A minibinder against a Verrucomicrobiota HicB family antitoxin

The starting design was a 94-residue minibinder that lay with its second and third helices against a type II toxin-antitoxin system HicB family antitoxin from Verrucomicrobiota. All structures here were generated by modelling, and all effects on binding were predicted from them rather than measured.

Target sequence: MDNLLKYRRMALKMAEIVDLGDYEGYAAKIPGFAGLMAVGASKREAVSELASALDDWMSLALKRGLGLPALNAPKTSRSRVLVSA

Starting design: MSEEVAEALEEVLAALGKLLAMLRRSEGDPEFYRILLEKLLERQNLKQARRFLRYLLREAMSENGEEKAKRAKKIYKKILKAVKKFMKAKAEAQ

Folding the sequences together gives this model.
């Protein structure tokens, strides 16, 4: 019933903040979600925009018949890409 | 959409494609980046578009050597110029 809502909530908990520097604001992304990101003047705005972008990202993935990424434990290792699709 | 707005949009997307080609496979499907930028352009939100493009530039520079980083900066500036042209054309069409 709410499996997609639980997936969405868990994915957003994995969000990572990138400081754009020079008072340009922030970006937010979720490891394992290729191409998913959002921006904002504040961390809160970036995360709020990320939630909306995640909905669009998931809709596009499903329309293309793609599976959603597995929500494994977050990786903090540099340059390592999750293999799961 | 006016012909002028459509031409400006195509210029933005073509230049964006060049920057996205400098992001390796970890970025996945470039179509989502195009959809995001198109959404920001539709809203005429230049500040968010600039932040989006700055993020992409930082990713392109971090994944490439010094020579390709300079090229990424040139492409980034070209995209910003095209975005401003689009914003002007869009505003004049309204």
């Amino acid at each position: 019933m709410d499996n997609l809502l639980k997936y969405r909530r868990m994915a957003l908990k994995m969000a990572e903040i990138v400081d754009l520097g020079d008072y340009e604001g922030y970006a937010a992304k979720i490891p394992g979600f290729a191409g998913l990101m959002a921006v904002g003047a504040s961390k809160r705005e970036a995360v709020s925009e990320l939630a909306s972008a995640l909905d669009d990202w998931m809709s596009l993935a499903l329309k293309r018949g793609l599976g959603l990424p597995a929500l494994n434990a977050p990786k903090t290792s540099r340059s390592r890409v999750l293999v799961s699709a | 959409m006016s012909e002028e707005v459509a031409e400006a949009l195509e210029e933005v997307l073509a230049a964006l494609g060049k920057l996205l080609a400098m992001l390796r496979r970890s970025e996945g499907d470039p179509e989502f980046y195009r959809i995001l930028l198109e959404k920001l352009l539709e809203r005429q939100n230049l500040k968010q578009a600039r932040r989006f493009l700055r993020y992409l530039l930082r990713e392109a520079m971090s994944e490439n050597g010094e020579e390709k980083a300079k090229r990424a900066k040139k492409i980034y500036k070209k995209i910003l110029k095209a975005v401003k042209k689009f914003m002007k054309a869009k505003a004049e069409a309204q």

On binder helix 2, Phe32 sat among target Gly35, Leu36, Ala53, Asp56, Trp57 and Leu60, while binder Asp29 and Glu31 paired with target Arg64. Helix 3 covered the target's strands and loops around Leu20, Glu24, Met37 and Val39.

The first candidate changed Arg58 to Glu in binder helix 3 and, with the starting design as the baseline, lowered predicted affinity. The arginine had hydrogen bonded to the backbone of target Asp19 and rested against Leu20. The variant could not be placed reliably, but an acid would plausibly be unwelcome beside this acidic stretch.

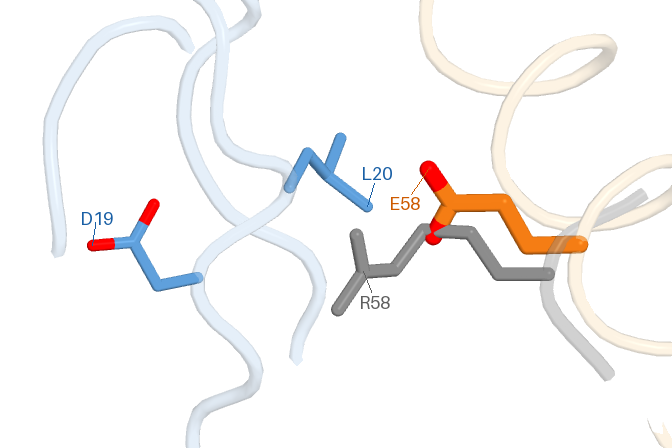
Binder Arg58 to Glu, with the old side chain in gray, the new one in orange, and target Asp19 and Leu20 in blue. Each close-up shows one of several predicted models, with close polar atoms joined by dashes; the text goes by what most predictions agree on, which may be fewer bonds.

Modelling placed Phe52 to Ile, also in helix 3, below the running best. The ring had lain against target Met37. No dependable pose emerged for the variant, so it was only an inference that the shorter, branched isoleucine covered the methionine less well.

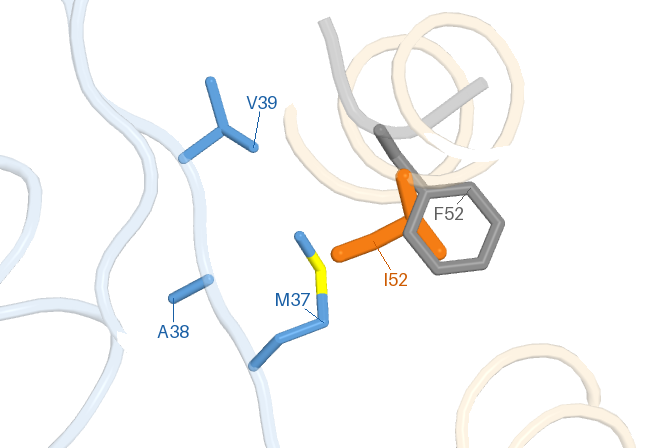
Binder Phe52 to Ile, with target Met37, Ala38 and Val39.

With Gln48 to Val in helix 3, binding was expected to fall sharply. The glutamine had leaned on target Val39 and hydrogen bonded to its backbone and to Glu45. A valine side chain can form neither bond, a possible cause of the loss, though the variant's placement was uncertain.

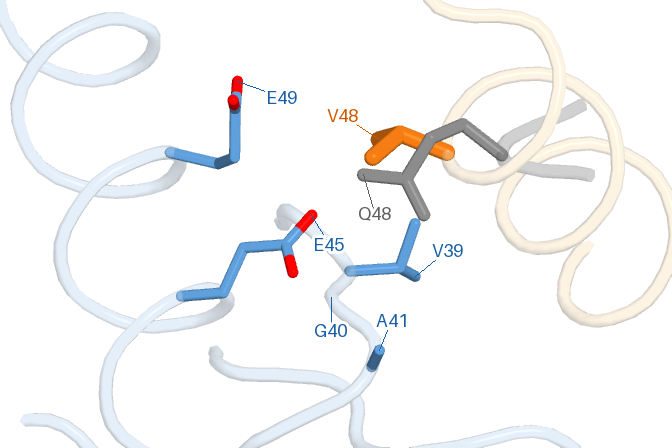
Binder Gln48 to Val, with target Val39, Gly40, Ala41, Glu45 and Glu49.

Introduced into helix 3, Arg54 to Lys was a neutral change for predicted binding and was not kept. The arginine had lain against target Leu20 and Glu24, hydrogen bonded to the Leu20 backbone and formed a salt bridge with Asp22. Lysine only grazed Leu20 and Glu24, suggesting that those particular bonds mattered little, at least while the positive charge remained.

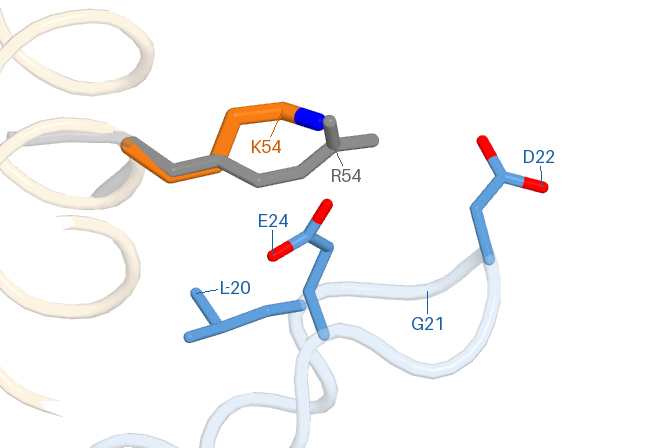
Binder Arg54 to Lys, with target Leu20, Gly21, Asp22 and Glu24.

Versus the running best, Glu31 to Asp in helix 2 was predicted to bind about equally well, and glutamate stayed. The shorter acid kept the salt bridge with target Arg64 but stopped packing against it, and binder Gln48 lost its hydrogen bond to target Glu45. The charge pair seemed to matter more than side-chain length.

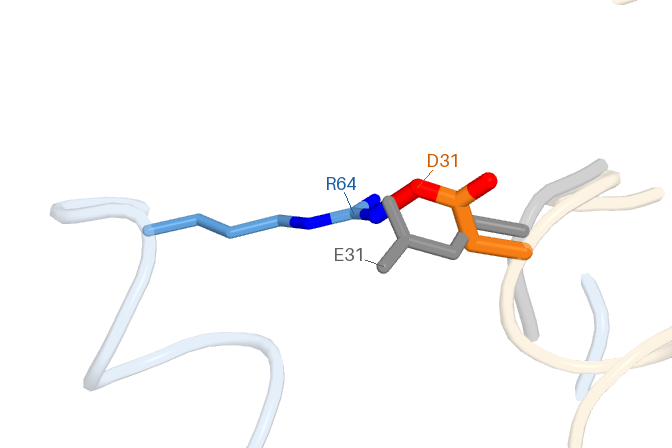
Binder Glu31 to Asp, with target Arg64.

All told, the Arg50 to Tyr variant was computed to bind far more weakly. This helix 3 arginine had formed a salt bridge with target Glu24, which a neutral ring cannot replace. That was a likely cause, although the variant gave no trustworthy structure to confirm it.

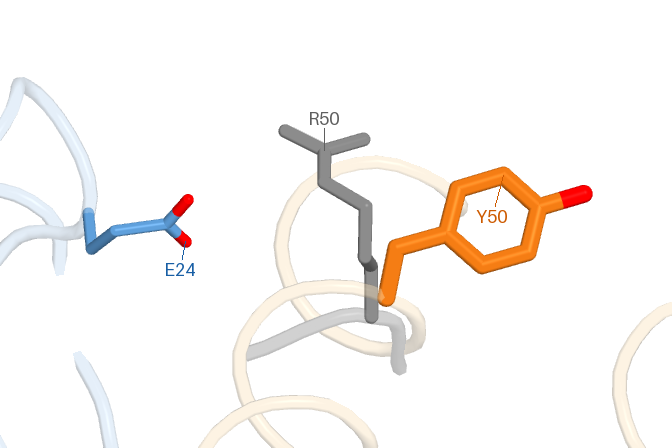
Binder Arg50 to Tyr, with target Glu24.

With the running best as the baseline, Tyr33 to Arg in helix 2 greatly lowered predicted affinity. The tyrosine had lain on target Gly35, where the absence of a side chain lets a ring approach the backbone. The variant's binding mode was unresolved, but a flexible, charged residue may suit that surface poorly.

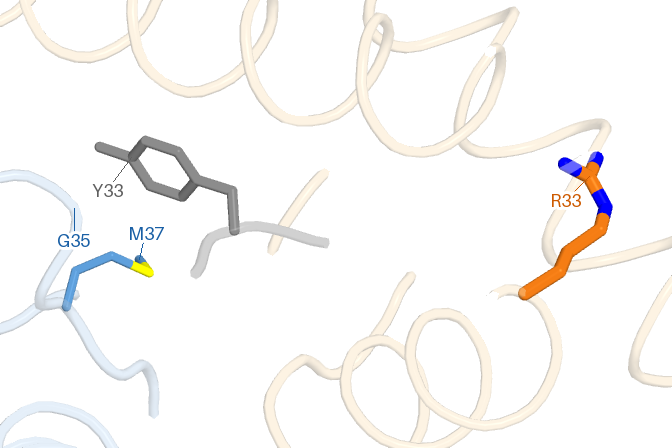
Binder Tyr33 to Arg, with the variant laid onto the earlier design's pose, beside target Gly35 and Met37.

The prediction for Arg51 to His in helix 3 put it far below the running best. The arginine had stretched across target Leu20, Glu24, Val39, Gly40 and Ala41 and hydrogen bonded to the Glu24 backbone. Histidine was probably too short to span these residues, though its position could not be established.

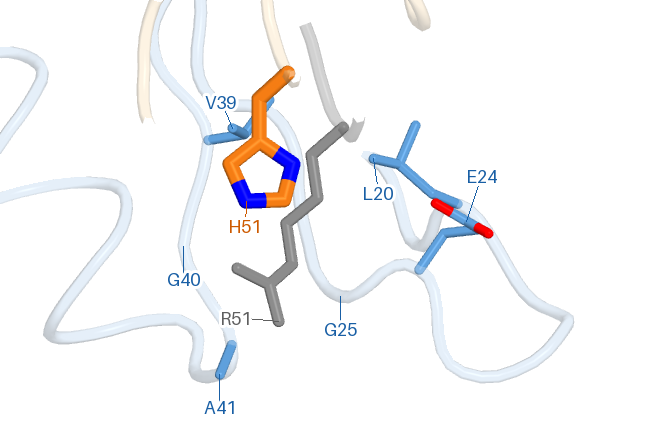
Binder Arg51 to His, with target Leu20, Glu24, Gly25, Val39, Gly40 and Ala41.

With Asp29 to Ala in helix 2, binding was expected to increase, and this candidate became the running best. It traded a salt bridge with target Arg64 for nonpolar contact with Ala34, and binder Tyr33 gained contact with target Met37. Binder Glu31 stopped packing against Arg64, and the bond from binder Gln48 to target Glu45 was lost. A second acid for Arg64 may have been worth less than a snug methyl group.

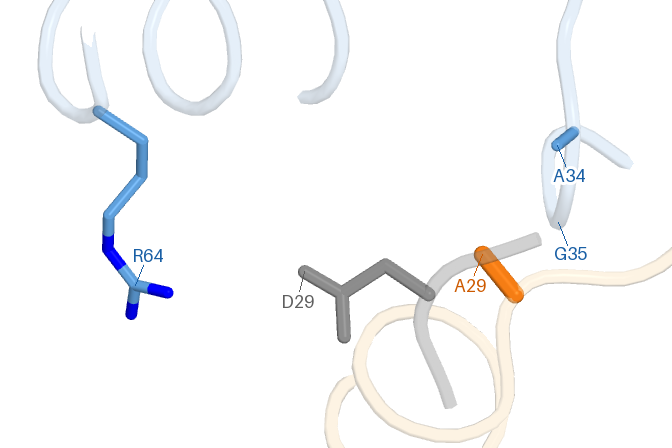
Binder Asp29 to Ala, with target Ala34, Gly35 and Arg64.

Introduced into the Ala29 design, Phe32 to Met in helix 2 was neutral for predicted binding and was not adopted. Here the ring had touched target Gly35, Trp57 and Leu60, whereas methionine touched Gly35, Asp56 and Trp57. Binder Arg43 gained a salt bridge with target Glu49, and binder Arg54 left target Leu20. The site apparently tolerated another large hydrophobic residue.

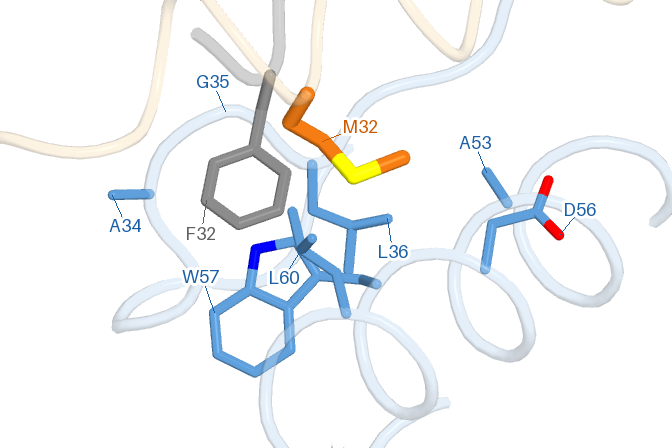
Binder Phe32 to Met, with target residues including Gly35, Asp56, Trp57 and Leu60.

Versus the running best, Gln48 to Met in helix 3 was predicted to bind worse. Methionine rested against target Val39, Gly40 and Glu45 but lacked glutamine's hydrogen bond to the Val39 backbone, and binder Arg54 lost contact with target Leu20. Together with the valine result, this suggested that nonpolar contact could not replace that backbone bond.

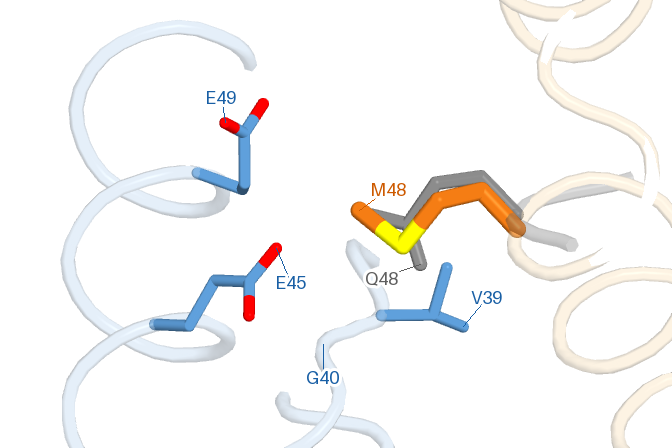
Binder Gln48 to Met, with target Val39, Gly40, Glu45 and Glu49.

Overall, the Tyr33 to His variant was modelled as binding more weakly. The smaller ring on helix 2 still met target Gly35 but no longer Met37, and binder Arg54 left target Leu20. New hydrogen bonds from binder Gln48, Tyr55 and Arg58 to target Glu45, Lys29 and the Leu20 backbone, respectively, did not compensate. Both mutations of Tyr33 pointed to a preference for a large aromatic ring.

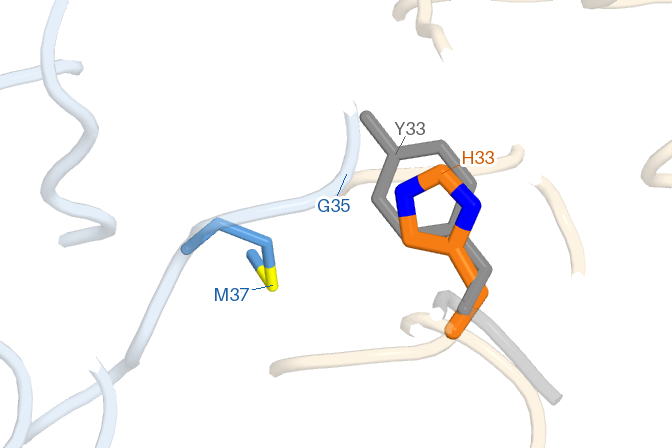
Binder Tyr33 to His, with target Gly35 and Met37.

Relative to the running best, Gly28 to Val in helix 2 greatly raised predicted affinity and was carried forward with Ala29. Glycine had only brushed target Ala34, whereas valine nestled against Trp57, Leu60 and Arg64 on the target helix. Binder Glu31 gained contact with target Leu60, and binder Phe32 with target Leu36 and Ala53, although binder Tyr33 lost target Met37. Valine probably buried a hydrophobic patch that glycine had left open.

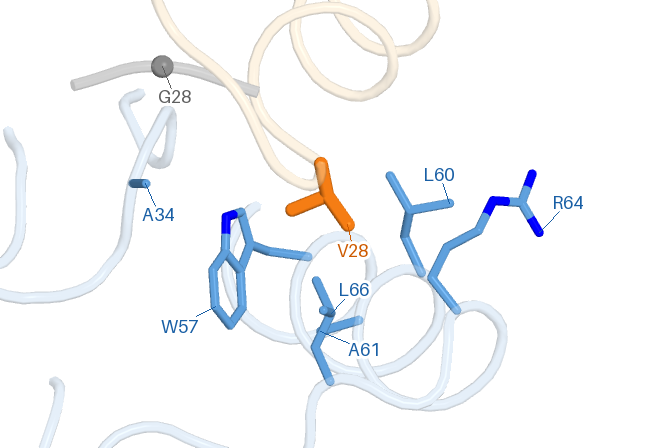
Binder Gly28 to Val, with the old binder laid onto the new pose, beside target Ala34, Trp57, Leu60, Ala61, Arg64 and Leu66.

Modelling put Arg43 to Glu in helix 2 far below the running best. The salt bridge with target Glu49 disappeared, glutamate found no lasting partner, and binder Val28 lost contact with target Arg64. The charge reversal likely turned attraction into repulsion.

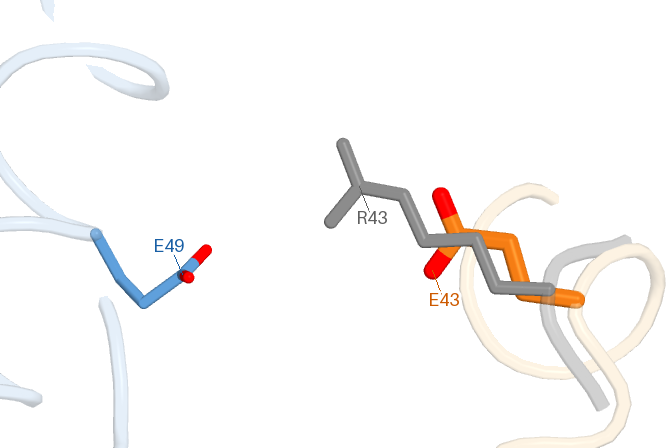
Binder Arg43 to Glu, with target Glu49.

With binder Leu36 to Arg in helix 2, binding was expected to increase, and the mutation joined Val28 and Ala29 in the running best. Leucine had touched target Met37. Arginine instead lay along Ser52, Ala53 and Asp56, hydrogen bonding to Ser52 and forming salt bridges with Glu49 and Asp56, so its length and charge seemed to suit the target helix's acidic face. Binder Glu27 gained contact with target Leu66 and a backbone hydrogen bond to Arg64, while binder Val28 exchanged target Arg64 for Ala61.

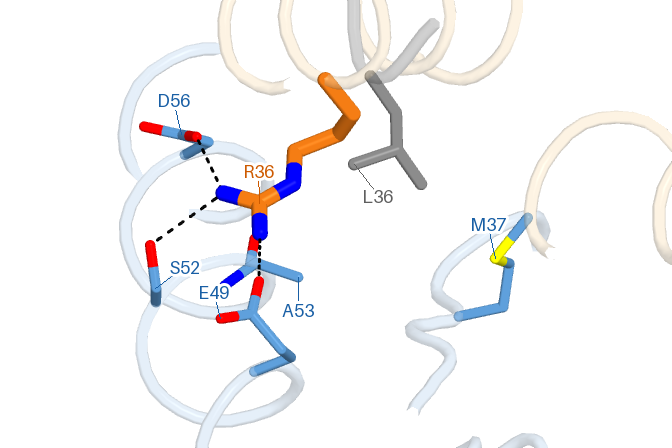
Binder Leu36 to Arg, with target Met37, Glu49, Ser52, Ala53 and Asp56.

Introduced into the loop before helix 2, Ser26 to Glu was neutral for predicted binding and was left out. Serine had scarcely reached target Ala34, and glutamate made no persistent contact, as would fit a position at the rim of the interface.

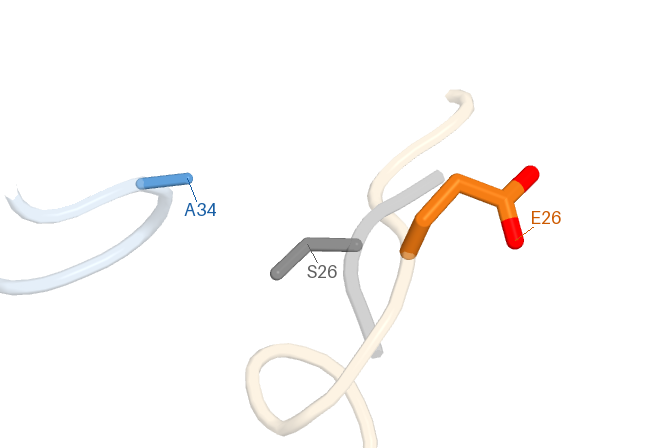
Binder Ser26 to Glu, with target Ala34.

Versus the running best, Ile35 to Arg in helix 2 was predicted to bind about as well, so isoleucine remained. Arginine kept the contact with target Leu60 and added packing and a salt bridge with Asp56. Binder Ser26 and Arg36 gained hydrogen bonds to the backbones of target Ala34 and Glu49, respectively. The added contacts brought no clear benefit, perhaps because binder Arg36 and Lys39 already served Asp56.

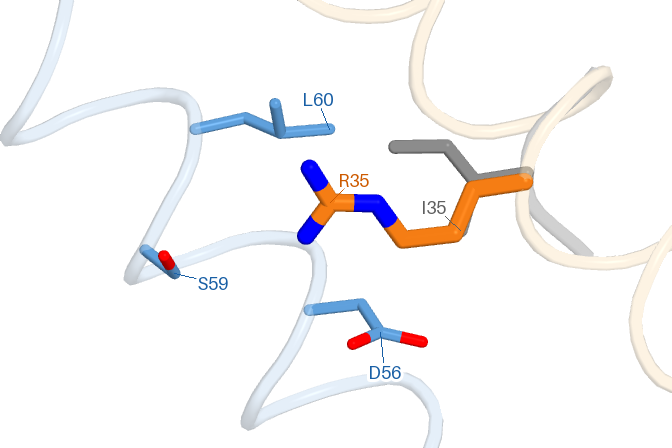
Binder Ile35 to Arg, with target Asp56, Ser59 and Leu60.

All told, the loop variant Glu27 to Tyr was computed to bind much the same and was not retained. Tyrosine preserved the backbone bond to target Arg64 and the contact with Leu66, reached Trp57 and Ala61, and hydrogen bonded to the Gly67 backbone. Binder Leu56 lost contact with target Met37. The contacts did not clearly explain the level outcome.

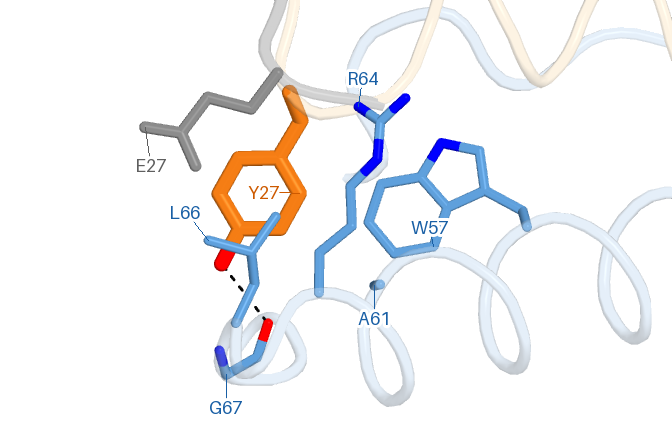
Binder Glu27 to Tyr, with target Trp57, Ala61, Arg64, Leu66 and Gly67.

With the running best as the baseline, Glu31 to Trp in helix 2 lowered predicted affinity. Tryptophan lay against target Leu60 and Arg64 but gave up the salt bridge to Arg64, and the backbone of binder Glu27 lost its bond to the same arginine. Since aspartate had been tolerated, negative charge appeared to be the useful feature here.

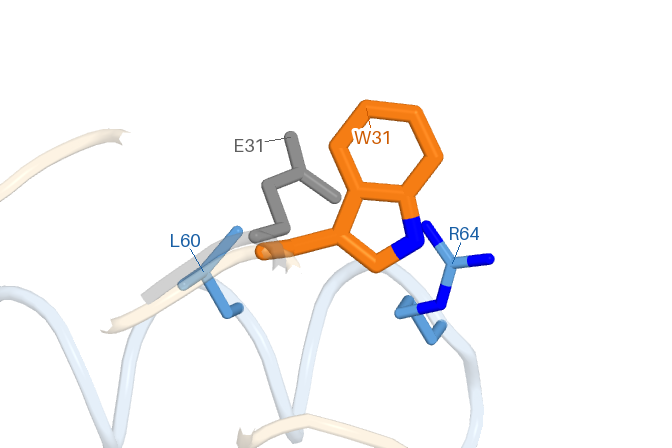
Binder Glu31 to Trp, with target Leu60 and Arg64.

The best design overall combined Gly28 to Val, Asp29 to Ala and Leu36 to Arg. It was predicted to bind far better than the starting design, with a confidently modelled interface.

Final design: MSEEVAEALEEVLAALGKLLAMLRRSEVAPEFYRIRLEKLLERQNLKQARRFLRYLLREAMSENGEEKAKRAKKIYKKILKAVKKFMKAKAEAQ

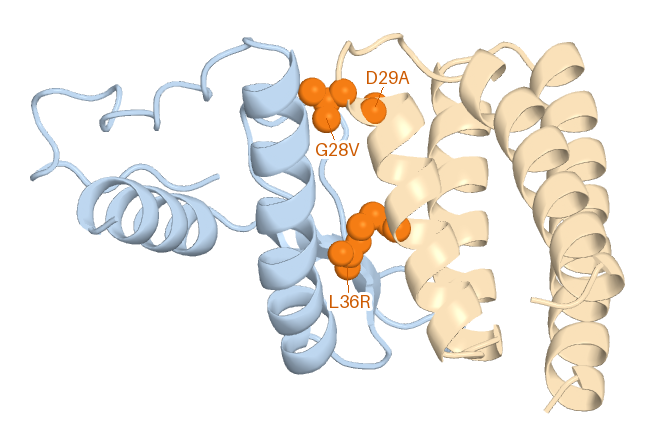
The whole final complex, with the target in pale blue, the binder in pale orange, and binder Val28, Ala29 and Arg36 as orange spheres.

The predictions favored a binder whose helix 2 covered target Trp57 and Leu60 with hydrophobic side chains, using valine at position 28 and phenylalanine or methionine at 32, alongside a small Ala29 and an aromatic Tyr33 over target Gly35. Around these, they favored complementary charges: an acid at binder position 31 for target Arg64, and arginines at 36 and 43 for the acidic face bearing Glu49 and Asp56.

On binder helix 3, they favored Gln48 for the target Val39 backbone, Phe52 for Met37, and arginines at 50, 51 and 58 along the target's Asp19 to Glu24 stretch. They counted against reversing the charges that faced target acids, shrinking the rings at binder positions 33 and 52, and trading the polar bonds at 31, 48 and 50 for nonpolar or aromatic side chains.